The target is a glutaredoxin domain-containing protein from Blastocystis.

Target sequence: MDYCILLTSNLDSRYLNNVNMLKTYFENRGIPYDEIDGAESKNRKLRDILMKVAVDNGGKAEYPSLFIMRSNRNIQFVGNWHRIQMILDNDCISPEDLKKMPEVYTFGRYFRDIL

Starting antibody Fv, with heavy (HC) and light (LC) chains each numbered sequentially: VH: QVQLQESGPGLVKPSETLSLTCTVSGGSISGGGYINGWIRQPPGKGLEWIGSIRGKTGTSYNPSLKSRVTISVDTSKNQFSLKMNSMTAADTAVYYCAREDRLIYLLIGTDDDDQPMYWGQGTLVTVSS VL: QSALTQPPSVSGAPGQRVAISCTGSSANIGGGYNVHWYQQLPRTAPKLLIYGNSYRLSGVPDRFSGSQSGTSASLVITGLQPEDEADYFCQSDDANTNQLVFGTGTKVTVL

Predicted starting complex, target first:
């Protein structure tokens, strides 16, 4: 079962409203997620692993960062905030128009097994 | 450390409904990475997965049992439950609750106190008239 | 999906090596799903020994080792001890249903 990992920091408020909007979006769509606070000492090892996954896959070690834990336990980096925003914007495209745009990233295409 | 404890009757009459509850301590039952489930073992036989639940509504059931099994969550009590209808002698088994934490796979090799699966002690359920 | 296949029993004298196979398919072990190994003494809950194919839990003797290749996994016990006499189960996930899948179980007898 695929689910999202949302890496945030309670010490980084730049995207606080945007992160709250994203969490509401996931909840309304029934997309399961865990929020990991990277500023908490108990999460240090997990944060460092996730930040390395982000950097190794074309991202930056920044908050927020979004990942998918896939059913086969592989982890996929989705993006830092600017890419997350692009994917959210693409979710406004109609299903009819999306059929003509197979390369466009949407959360529906990331989570076809959930939705 | 997370601990799981089964509770419920040890004796059920044929055709009646089994109701078991698992209480989780040392950790929250909620969260997308946690999968809470039920496994049984007939005496002298192997382990059989009954079903699991992610969150409150993400249920998955063994197809051979699906028609008579319901798993649910009570987050206010930090519990999850099993109901199994139409019990027969073949359902006599030790019933275990279990919890999987899939985030542990990211931590492999970094914390020897963590494990991906925790089990309750088990409760014997006998189906007898 | 069917259970993971294990031999019903294996045996060895103290100090010997035994190996327990766990044979699955592309829908589970072969799909990249990790294998866990449990030891079960009579009338007790399964005790996790190895998770993530090869990682021993704290307190598990290093004579226990796990490996995975293709659609199969193996638990090896070297230097077999009388206390190792138990049932052993492998466990993975099914890619199609996200269901738990258990091995058929292997009784280890110490001669």
């Amino acid at each position: 079962m695929d689910y999202c990992i949302l890496l945030t920091s309670n010490l980084d408020s730049r995207y606080l409203n945007n992160v709250n909007m994203l969490k509401t979006y996931f909840e309304n769509r029934g997309i399961p997620y865990d929020e990991i606070d990277g500023a908490e000492s108990k999460n240090r090892k997990l944060r460092d692993i996730l930040m390395k996954v982000a950097v190794d896959n074309g991202g930056k070690a920044e908050y927020p960062s979004l990942f998918i834990m896939r059913s086969n336990r592989n982890i996929q980096f989705v993006g830092n905030w600017h890419r997350i925003q692009m994917i959210l914007d693409n979710d406004c495209i109609s299903p009819e128009d999306l059929k003509k745009m197979p390369e466009v990233y949407t959360f529906g295409r990331y989570f076809r097994d959930i939705l | 450390q997370v601990q799981l404890q089964e509770s419920g009757p040890g004796l059920v009459k044929p055709s009646e409904t089994l109701s078991l509850t698992c209480t989780v301590s040392g950790g929250s039952i909620s969260g997308g990475g946690y999968i809470n489930g039920w496994i049984r073992q007939p005496p002298g036989k192997g382990l059989e997965w009954i079903g699991s639940i992610r969150g409150k509504t993400g249920t998955s059931y063994n197809p051979s049992l699906k028609s008579r099994v319901t798993i649910s969550v009570d987050t206010s009590k930090n519990q999850f439950s099993l109901k199994m209808n139409s019990m027969t002698a073949a359902d006599t088994a030790v019933y275990y609750c279990a919890r999987e934490d899939r985030l542990i796979y990211l931590l492999i090799g970094t914390d020897d106190d963590d494990q991906p699966m925790y089990w309750g002690q088990g409760t014997l359920v006998t189906v007898s008239s | 999906q069917s259970a993971l296949t294990q031999p019903p029993s294996v045996s060895g004298a103290p100090g010997q090596r035994v190996a327990i196979s766990c044979t699955g398919s592309s829908a589970n072990i072969g799909g990249g799903y990790n294998v866990h190994w449990y030891q079960q003494l009579p009338r007790t809950a399964p005790k996790l020994l190895i998770y993530g194919n090869s990682y021993r839990l704290s307190g598990v003797p290093d004579r226990f080792s796990g490996s995975q290749s293709g659609t199969s996994a193996s638990l090896v016990i070297t230097g077999l001890q009388p206390e190792d006499e138990a049932d052993y189960f492998c466990q993975s996930d099914d890619a199609n249903t996200n269901q738990l899948v258990f091995g058929t179980g292997t009784k280890v007898t110490v001669l």

Nothing here is measured experimentally; all structures and binding effects are computational predictions.

Round 1 is HC G32D + T110S. HC Gly32, in CDR-H1, hydrogen-bonds through its backbone to target Asp34, and HC Thr110, in CDR-H3, does likewise with target Lys45. If the pair is introduced, the predicted verdict for binding is impairment. The variant cannot be placed reliably on the target. A new carboxylate near Asp34 could be repelled, but the two replacements are not separated. The starting sequence remains the working design.

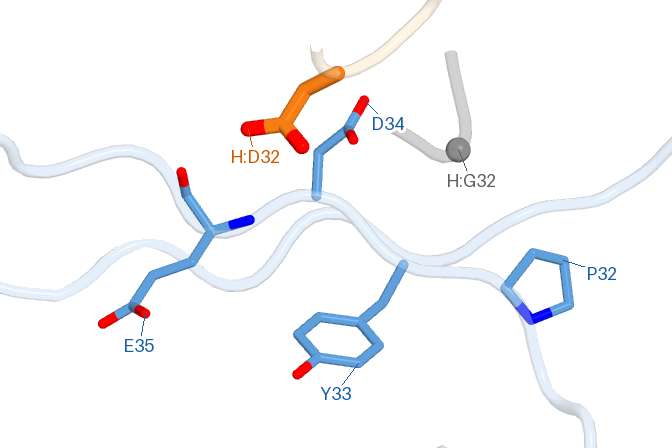
HC G32D overlaid on the earlier pose near target Pro32, Tyr33, Asp34 and Glu35, with the old side chain gray, the new one orange and target residues blue. Throughout, dashed lines are the polar contacts of just the one model drawn; the text goes by what most predictions agree on, which may be fewer bonds.

Round 2 is HC G31K + Y105Q. HC Gly31 only grazes target Asp34, while HC Tyr105 in CDR-H3 lies against target Arg73 and hydrogen-bonds to it. The pair's effect on target binding: probable impairment. No dependable binding arrangement emerges. Losing an aromatic face beside the arginine is a plausible cost, though the lysine may contribute. Neither replacement is kept.

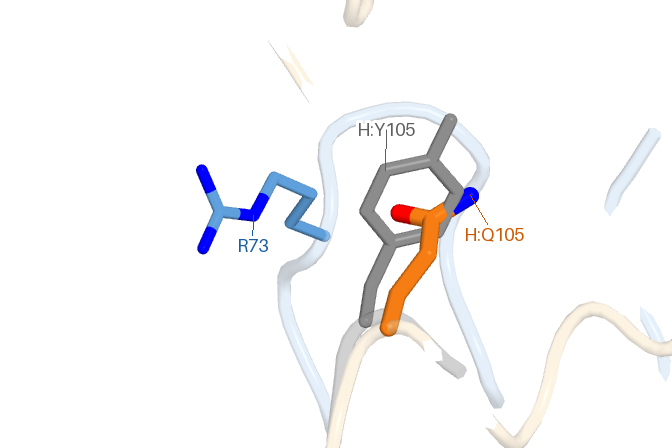
HC Y105Q beside target Arg73.

Round 3 is HC I35L, at a CDR-H1 residue resting against target Met1. The variant should bind about as well as the working design. Leucine keeps the Met1 contact, suggesting that either aliphatic shape serves here. The working design retains isoleucine.

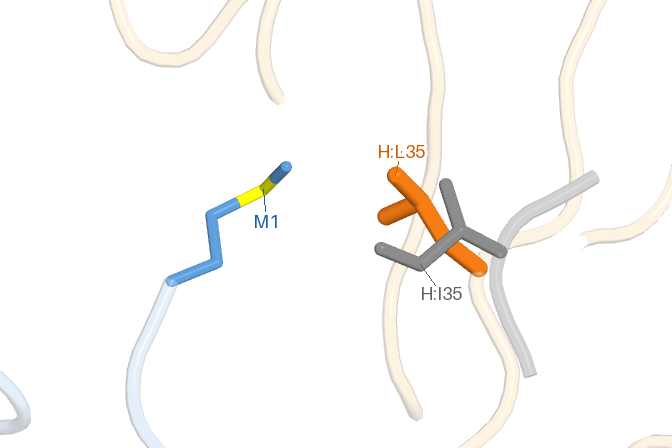
HC I35L beside target Met1.

Round 4 is HC R102W. This CDR-H3 arginine contacts target Tyr3 and sits close to the like charge of target Arg73. Introduced into this binder, R102W is predicted to be a large improvement for binding. Tryptophan spreads across target Met1, Tyr3, Met69, Arg70, Ser71 and Arg73.

Nearby, HC Arg54 gains a hydrogen bond to the target Met1 backbone, LC Tyr33 gains one to target Ser71, and HC Leu103 picks up target Leu46 as HC Leu107 loses it. The likely benefit is twofold: charge repulsion disappears, and a broad ring covers a surface that arginine left mostly unused. This variant becomes the working design.

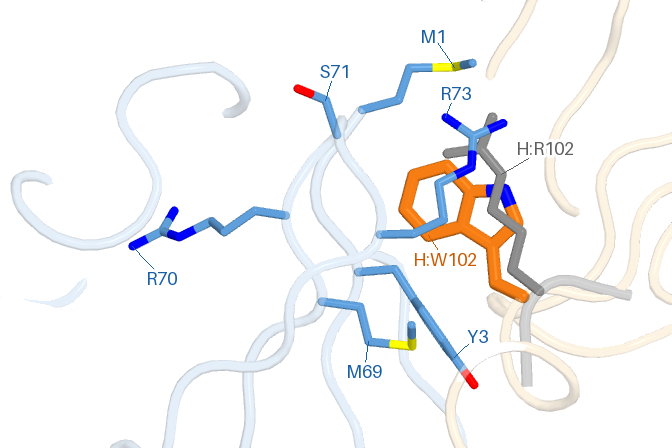
HC R102W among target Met1, Tyr3, Met69, Arg70, Ser71 and Arg73.

Round 5 is HC G32A + LC D93Y. In the working design, the HC Gly32 backbone hydrogen-bonds to target Asp34 and to the backbone of target Tyr33. LC Asp93, in CDR-L3, forms a salt bridge with target Arg73. Relative to the working design, the pair is predicted to disfavor complex formation.

HC Ala32 contacts target Tyr3, Pro32 and Tyr33, keeping the Asp34 bond but not the backbone pairing. LC Tyr93 merely brushes target Met1 and Arg73. HC Trp102 loses target Met69, HC Leu103 loses target Tyr3, and HC Arg54 shifts its packing from target Pro32 to Met1. The missing salt bridge is a likely cause, although this round cannot isolate it. The pair is dropped.

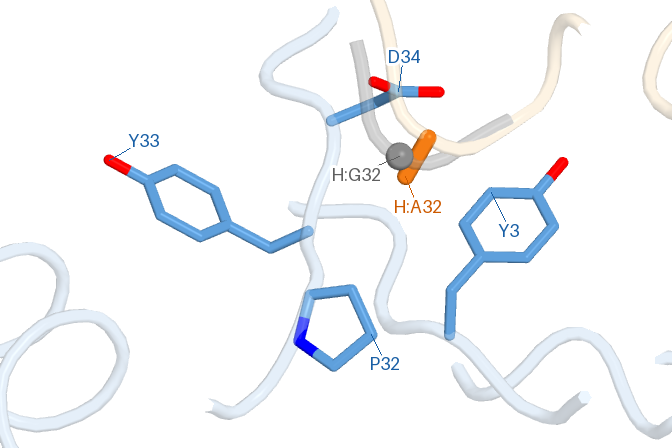
HC G32A with target Tyr3, Pro32, Tyr33 and Asp34.

Round 6 is HC G32A + LC N98K, replacing the same backbone-bonded glycine and a CDR-L3 asparagine that lightly touches target Met1. With both introduced, the computed verdict for binding is essentially no change. HC Ala32 makes the same contacts as in round 5, and HC Leu103 again loses target Tyr3. LC Lys98 only skims target Met1 and Asp113. Alanine appears tolerated, which points toward D93Y as the earlier liability. The working design stays as it is.

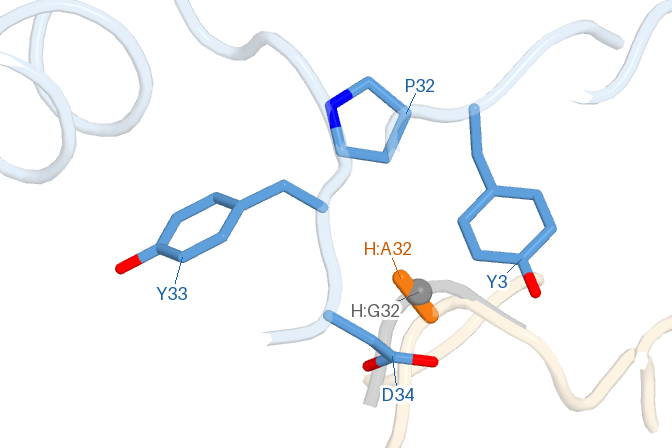
HC G32A beside target Tyr3, Pro32, Tyr33 and Asp34.

Round 7 is LC D93Y alone, replacing the aspartate paired with target Arg73. Its effect on target binding: probable impairment. Tyrosine makes only glancing contact with target Met1, Ser71 and Arg73, and LC Tyr33 loses its hydrogen bond to Ser71. A neutral ring apparently cannot substitute for the charge pair at this position. Aspartate stays.

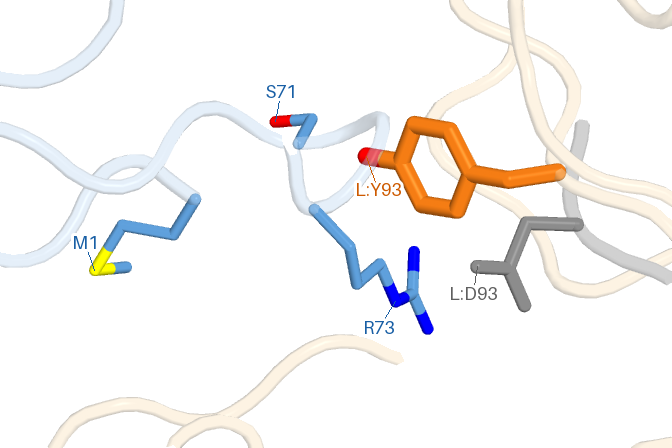
LC D93Y near target Met1, Ser71 and Arg73.

Round 8 is HC G32V + W102Y. HC Gly32 bonds through its backbone to target Tyr33 and Asp34, and HC Trp102 covers the patch spanning target Met1, Tyr3 and Met69 through Arg73. The variant should bind far less tightly than the working design. Its position on the target is too uncertain to assign contacts. Branched valine may crowd the close backbone approach, tyrosine may cover too little of the patch, or both. The pair is discarded.

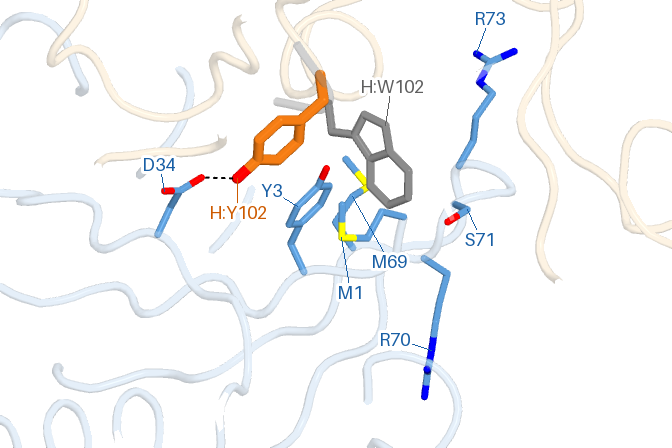
HC W102Y with target Met1, Tyr3, Asp34, Met69, Arg70, Ser71 and Arg73.

Round 9 is LC Y33L. This CDR-L1 tyrosine lies along the target loop residues Ser71 and Asn72 and hydrogen-bonds to Ser71. In this binder, Y33L is expected to be a neutral change for binding. Leucine still touches Ser71 but gives up the hydrogen bond and Asn72, so those interactions seem to contribute little. The working design keeps tyrosine.

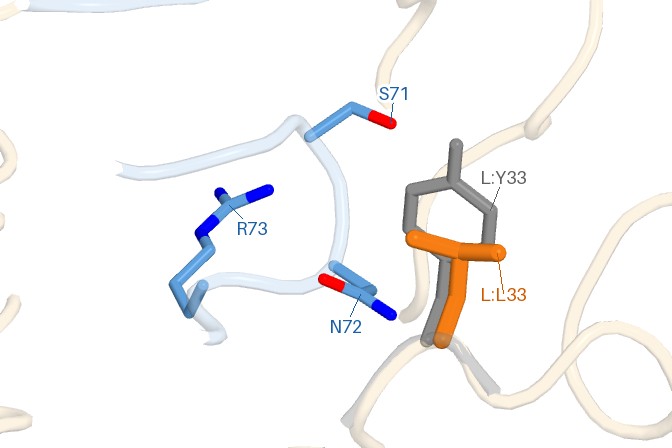
LC Y33L near target Ser71, Asn72 and Arg73.

Round 10 is HC G58N, at a CDR-H2 position with no consistent target contact. Relative to the working design, G58N seems in the prediction to leave complex formation unaffected. Asparagine reaches target Met1, but an extra touch on a possibly mobile chain end may be worth little. It is not carried forward.

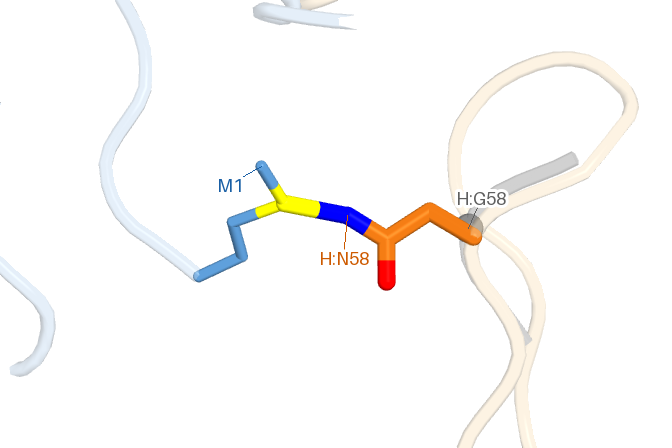
HC G58N beside target Met1.

Round 11 is HC L106R + LC Y33M. HC Leu106, in CDR-H3, nestles against target Leu46, Met69 and Ile75, while LC Tyr33 contacts target Ser71 and Asn72. If both are introduced, the predicted verdict for binding is severe impairment. No trustworthy model of the complex results. Arginine is the stronger suspect, since it would bring charge into a hydrophobic site and LC position 33 has already tolerated leucine. Neither replacement is tested alone, however, and neither is kept.

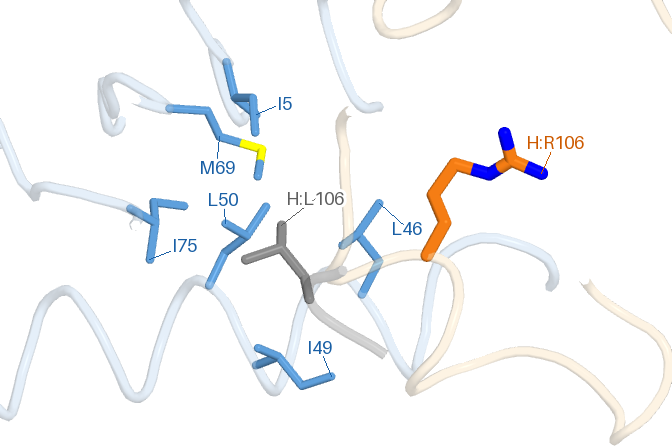
HC L106R overlaid on the earlier pose among target Ile5, Leu46, Ile49, Leu50, Met69 and Ile75.

Round 12 is LC N98K alone, at the asparagine that brushes target Met1. Its effect on target binding: a probable wash. Lysine finds no lasting partner, consistent with a peripheral position. This also makes it less likely that large opposing effects cancelled in round 6. Asparagine stays.

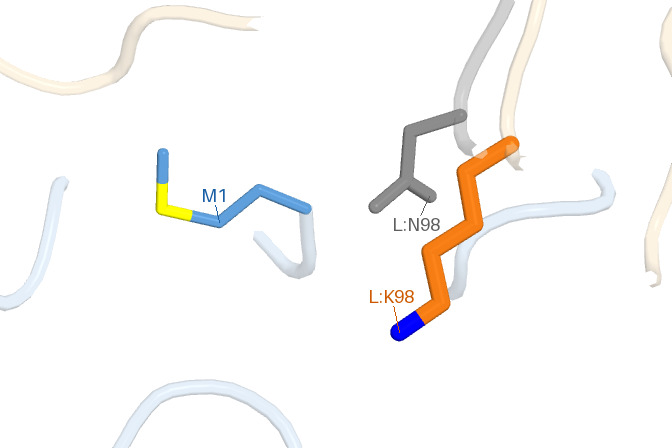
LC N98K near target Met1.

Round 13 is HC G33S, at a CDR-H1 glycine whose backbone hydrogen-bonds to target Asp34. The variant should bind about as tightly as the working design. Serine preserves that bond and adds contact with target Tyr3. A small side chain appears to fit, without a clear benefit on its own. The working design is unchanged.

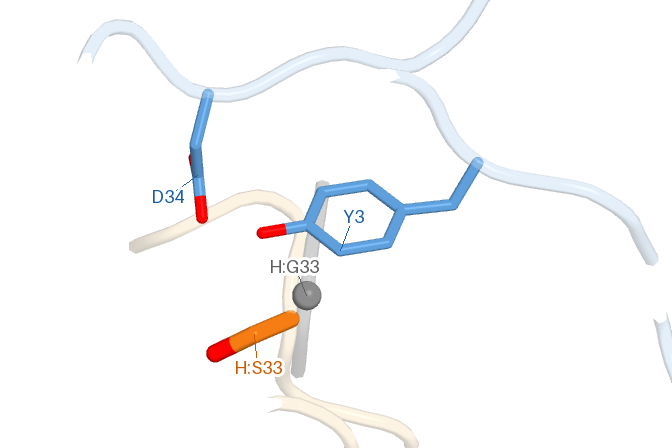
HC G33S with target Tyr3 and Asp34.

Round 14 is HC G32A + G33S. Both glycines bond through their backbones to target Asp34, and HC Gly32 also pairs with the target Tyr33 backbone. Introduced together, the replacements are a predicted improvement for binding. HC Ala32 trades that pairing for packing against target Tyr3, Pro32 and Tyr33, HC Ser33 meets Tyr3, and both Asp34 bonds persist. In CDR-H3, HC Asp111 gains a salt bridge with target Lys45.

Serine alone and alanine alongside LC N98K were each neutral, so the gain appears to belong to the combination. Replacing adjacent glycines may stiffen the loop while adding a little contact surface. The pair joins HC R102W in the working design.

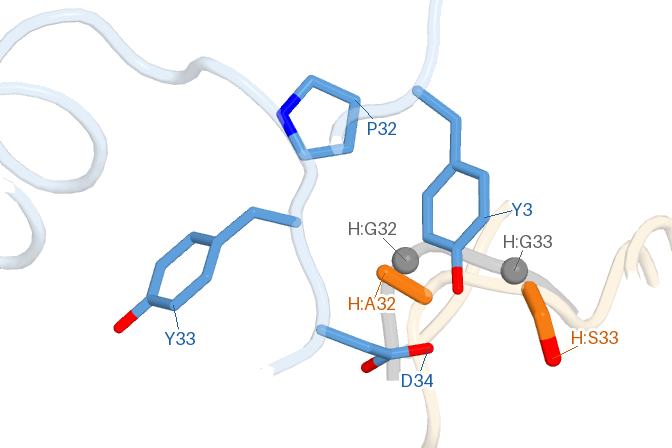
HC G32A + G33S with target Tyr3, Pro32, Tyr33 and Asp34.

Round 15 is LC D93Y in this updated background, where the aspartate still pairs with target Arg73. Relative to the working design, it is predicted to strongly disfavor complex formation. Tyrosine scarcely reaches Arg73. HC Trp102 also loses target Arg70, HC Leu103 loses target Tyr3, and the bridge from HC Asp111 to target Lys45 disappears. The LC charge pair may therefore help seat the neighbouring CDR-H3. Aspartate is retained.

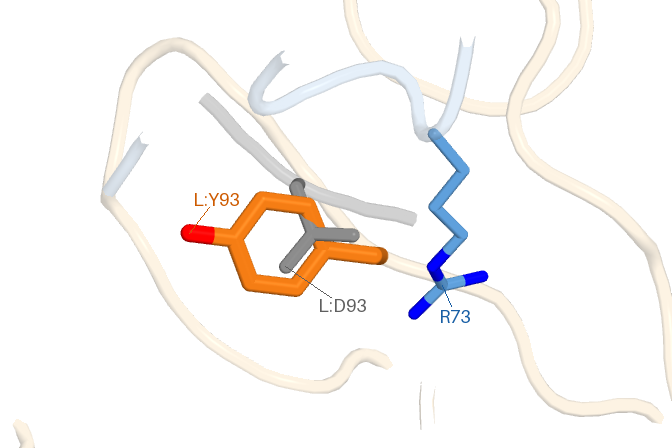
LC D93Y beside target Arg73.

Round 16 is HC W102Q, replacing the ring that contacts target Met1, Tyr3, Met69, Arg70, Ser71 and Arg73. If it is introduced, the computed verdict for binding is a large impairment. Glutamine only grazes Tyr3, Met69 and Arg73. HC Arg54 loses its hydrogen bond to target Met1. CDR-H1 also rearranges, exchanging its backbone bonds to target Asp34 for a side-chain bond from HC Ser33 and a backbone pairing between HC Ala32 and target Tyr33.

Glutamine is uncharged too, so relief of repulsion seems insufficient to explain round 4. The broad ring itself probably matters, and tryptophan stays.

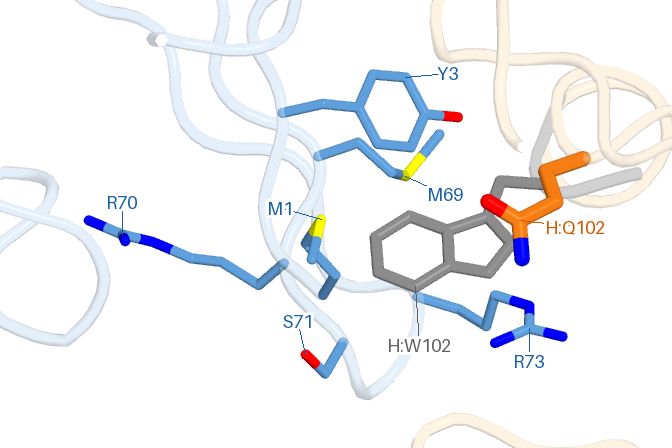
HC W102Q among target Met1, Tyr3, Met69, Arg70, Ser71 and Arg73.

Round 17 is HC G31R, at the CDR-H1 glycine in slight contact with target Asp34. Its effect on target binding: a probable wash. Arginine rests against Asp34 without forming a salt bridge, so the opposite charges apparently bring little reward. It is not adopted.

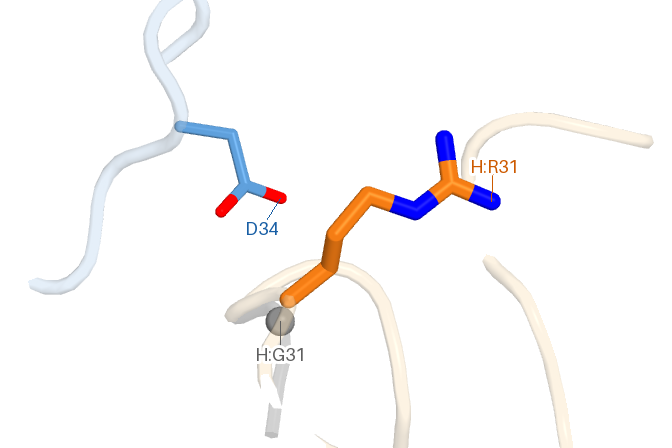
HC G31R beside target Asp34.

The best design overall is the round 14 variant, carrying HC G32A + G33S + R102W. It is predicted to bind far better than the starting design, with a confidently modelled interface.

Final sequences: VH: QVQLQESGPGLVKPSETLSLTCTVSGGSISGASYINGWIRQPPGKGLEWIGSIRGKTGTSYNPSLKSRVTISVDTSKNQFSLKMNSMTAADTAVYYCAREDWLIYLLIGTDDDDQPMYWGQGTLVTVSS VL: QSALTQPPSVSGAPGQRVAISCTGSSANIGGGYNVHWYQQLPRTAPKLLIYGNSYRLSGVPDRFSGSQSGTSASLVITGLQPEDEADYFCQSDDANTNQLVFGTGTKVTVL

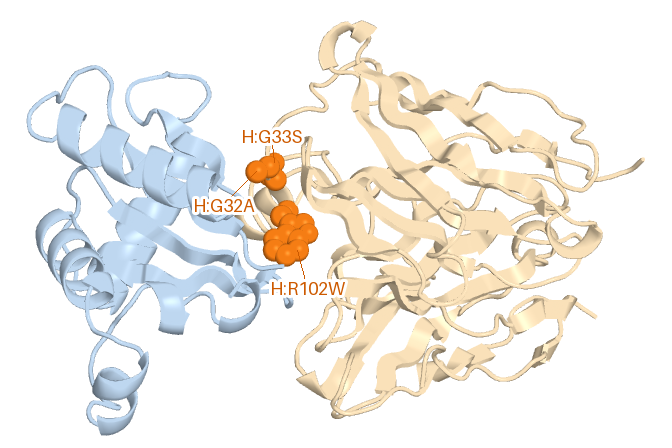
The whole final complex, with the target pale blue, the binder pale orange and side chains that differ from the start as orange spheres.

For this target, the predictions favor a broad aromatic side chain at HC position 102, where tryptophan covers the surface around target Tyr3, Met69 and Arg73 and does much better than arginine or glutamine. They also favor the acid at LC position 93, which pairs with Arg73, as does HC Glu100. Small side chains suit HC positions 32 and 33, with alanine and serine together adding packing while preserving the backbone bonds to target Asp34.

The modelled interface also uses HC Leu103 and Leu106 against the hydrophobic area around target Leu46, HC Tyr105 against target Arg73, and HC Asp111 opposite target Lys45, though none is tested in isolation. HC positions 31, 35 and 58 and LC positions 33 and 98 tolerate the single replacements tried, without predicted gain.

The clearest things to avoid are arginine or glutamine at HC position 102 and tyrosine in place of LC Asp93. On the weaker evidence of paired replacements, the predictions also argue against acidic or branched residues at HC position 32, loss of the ring at HC position 105, and a charge at HC position 106.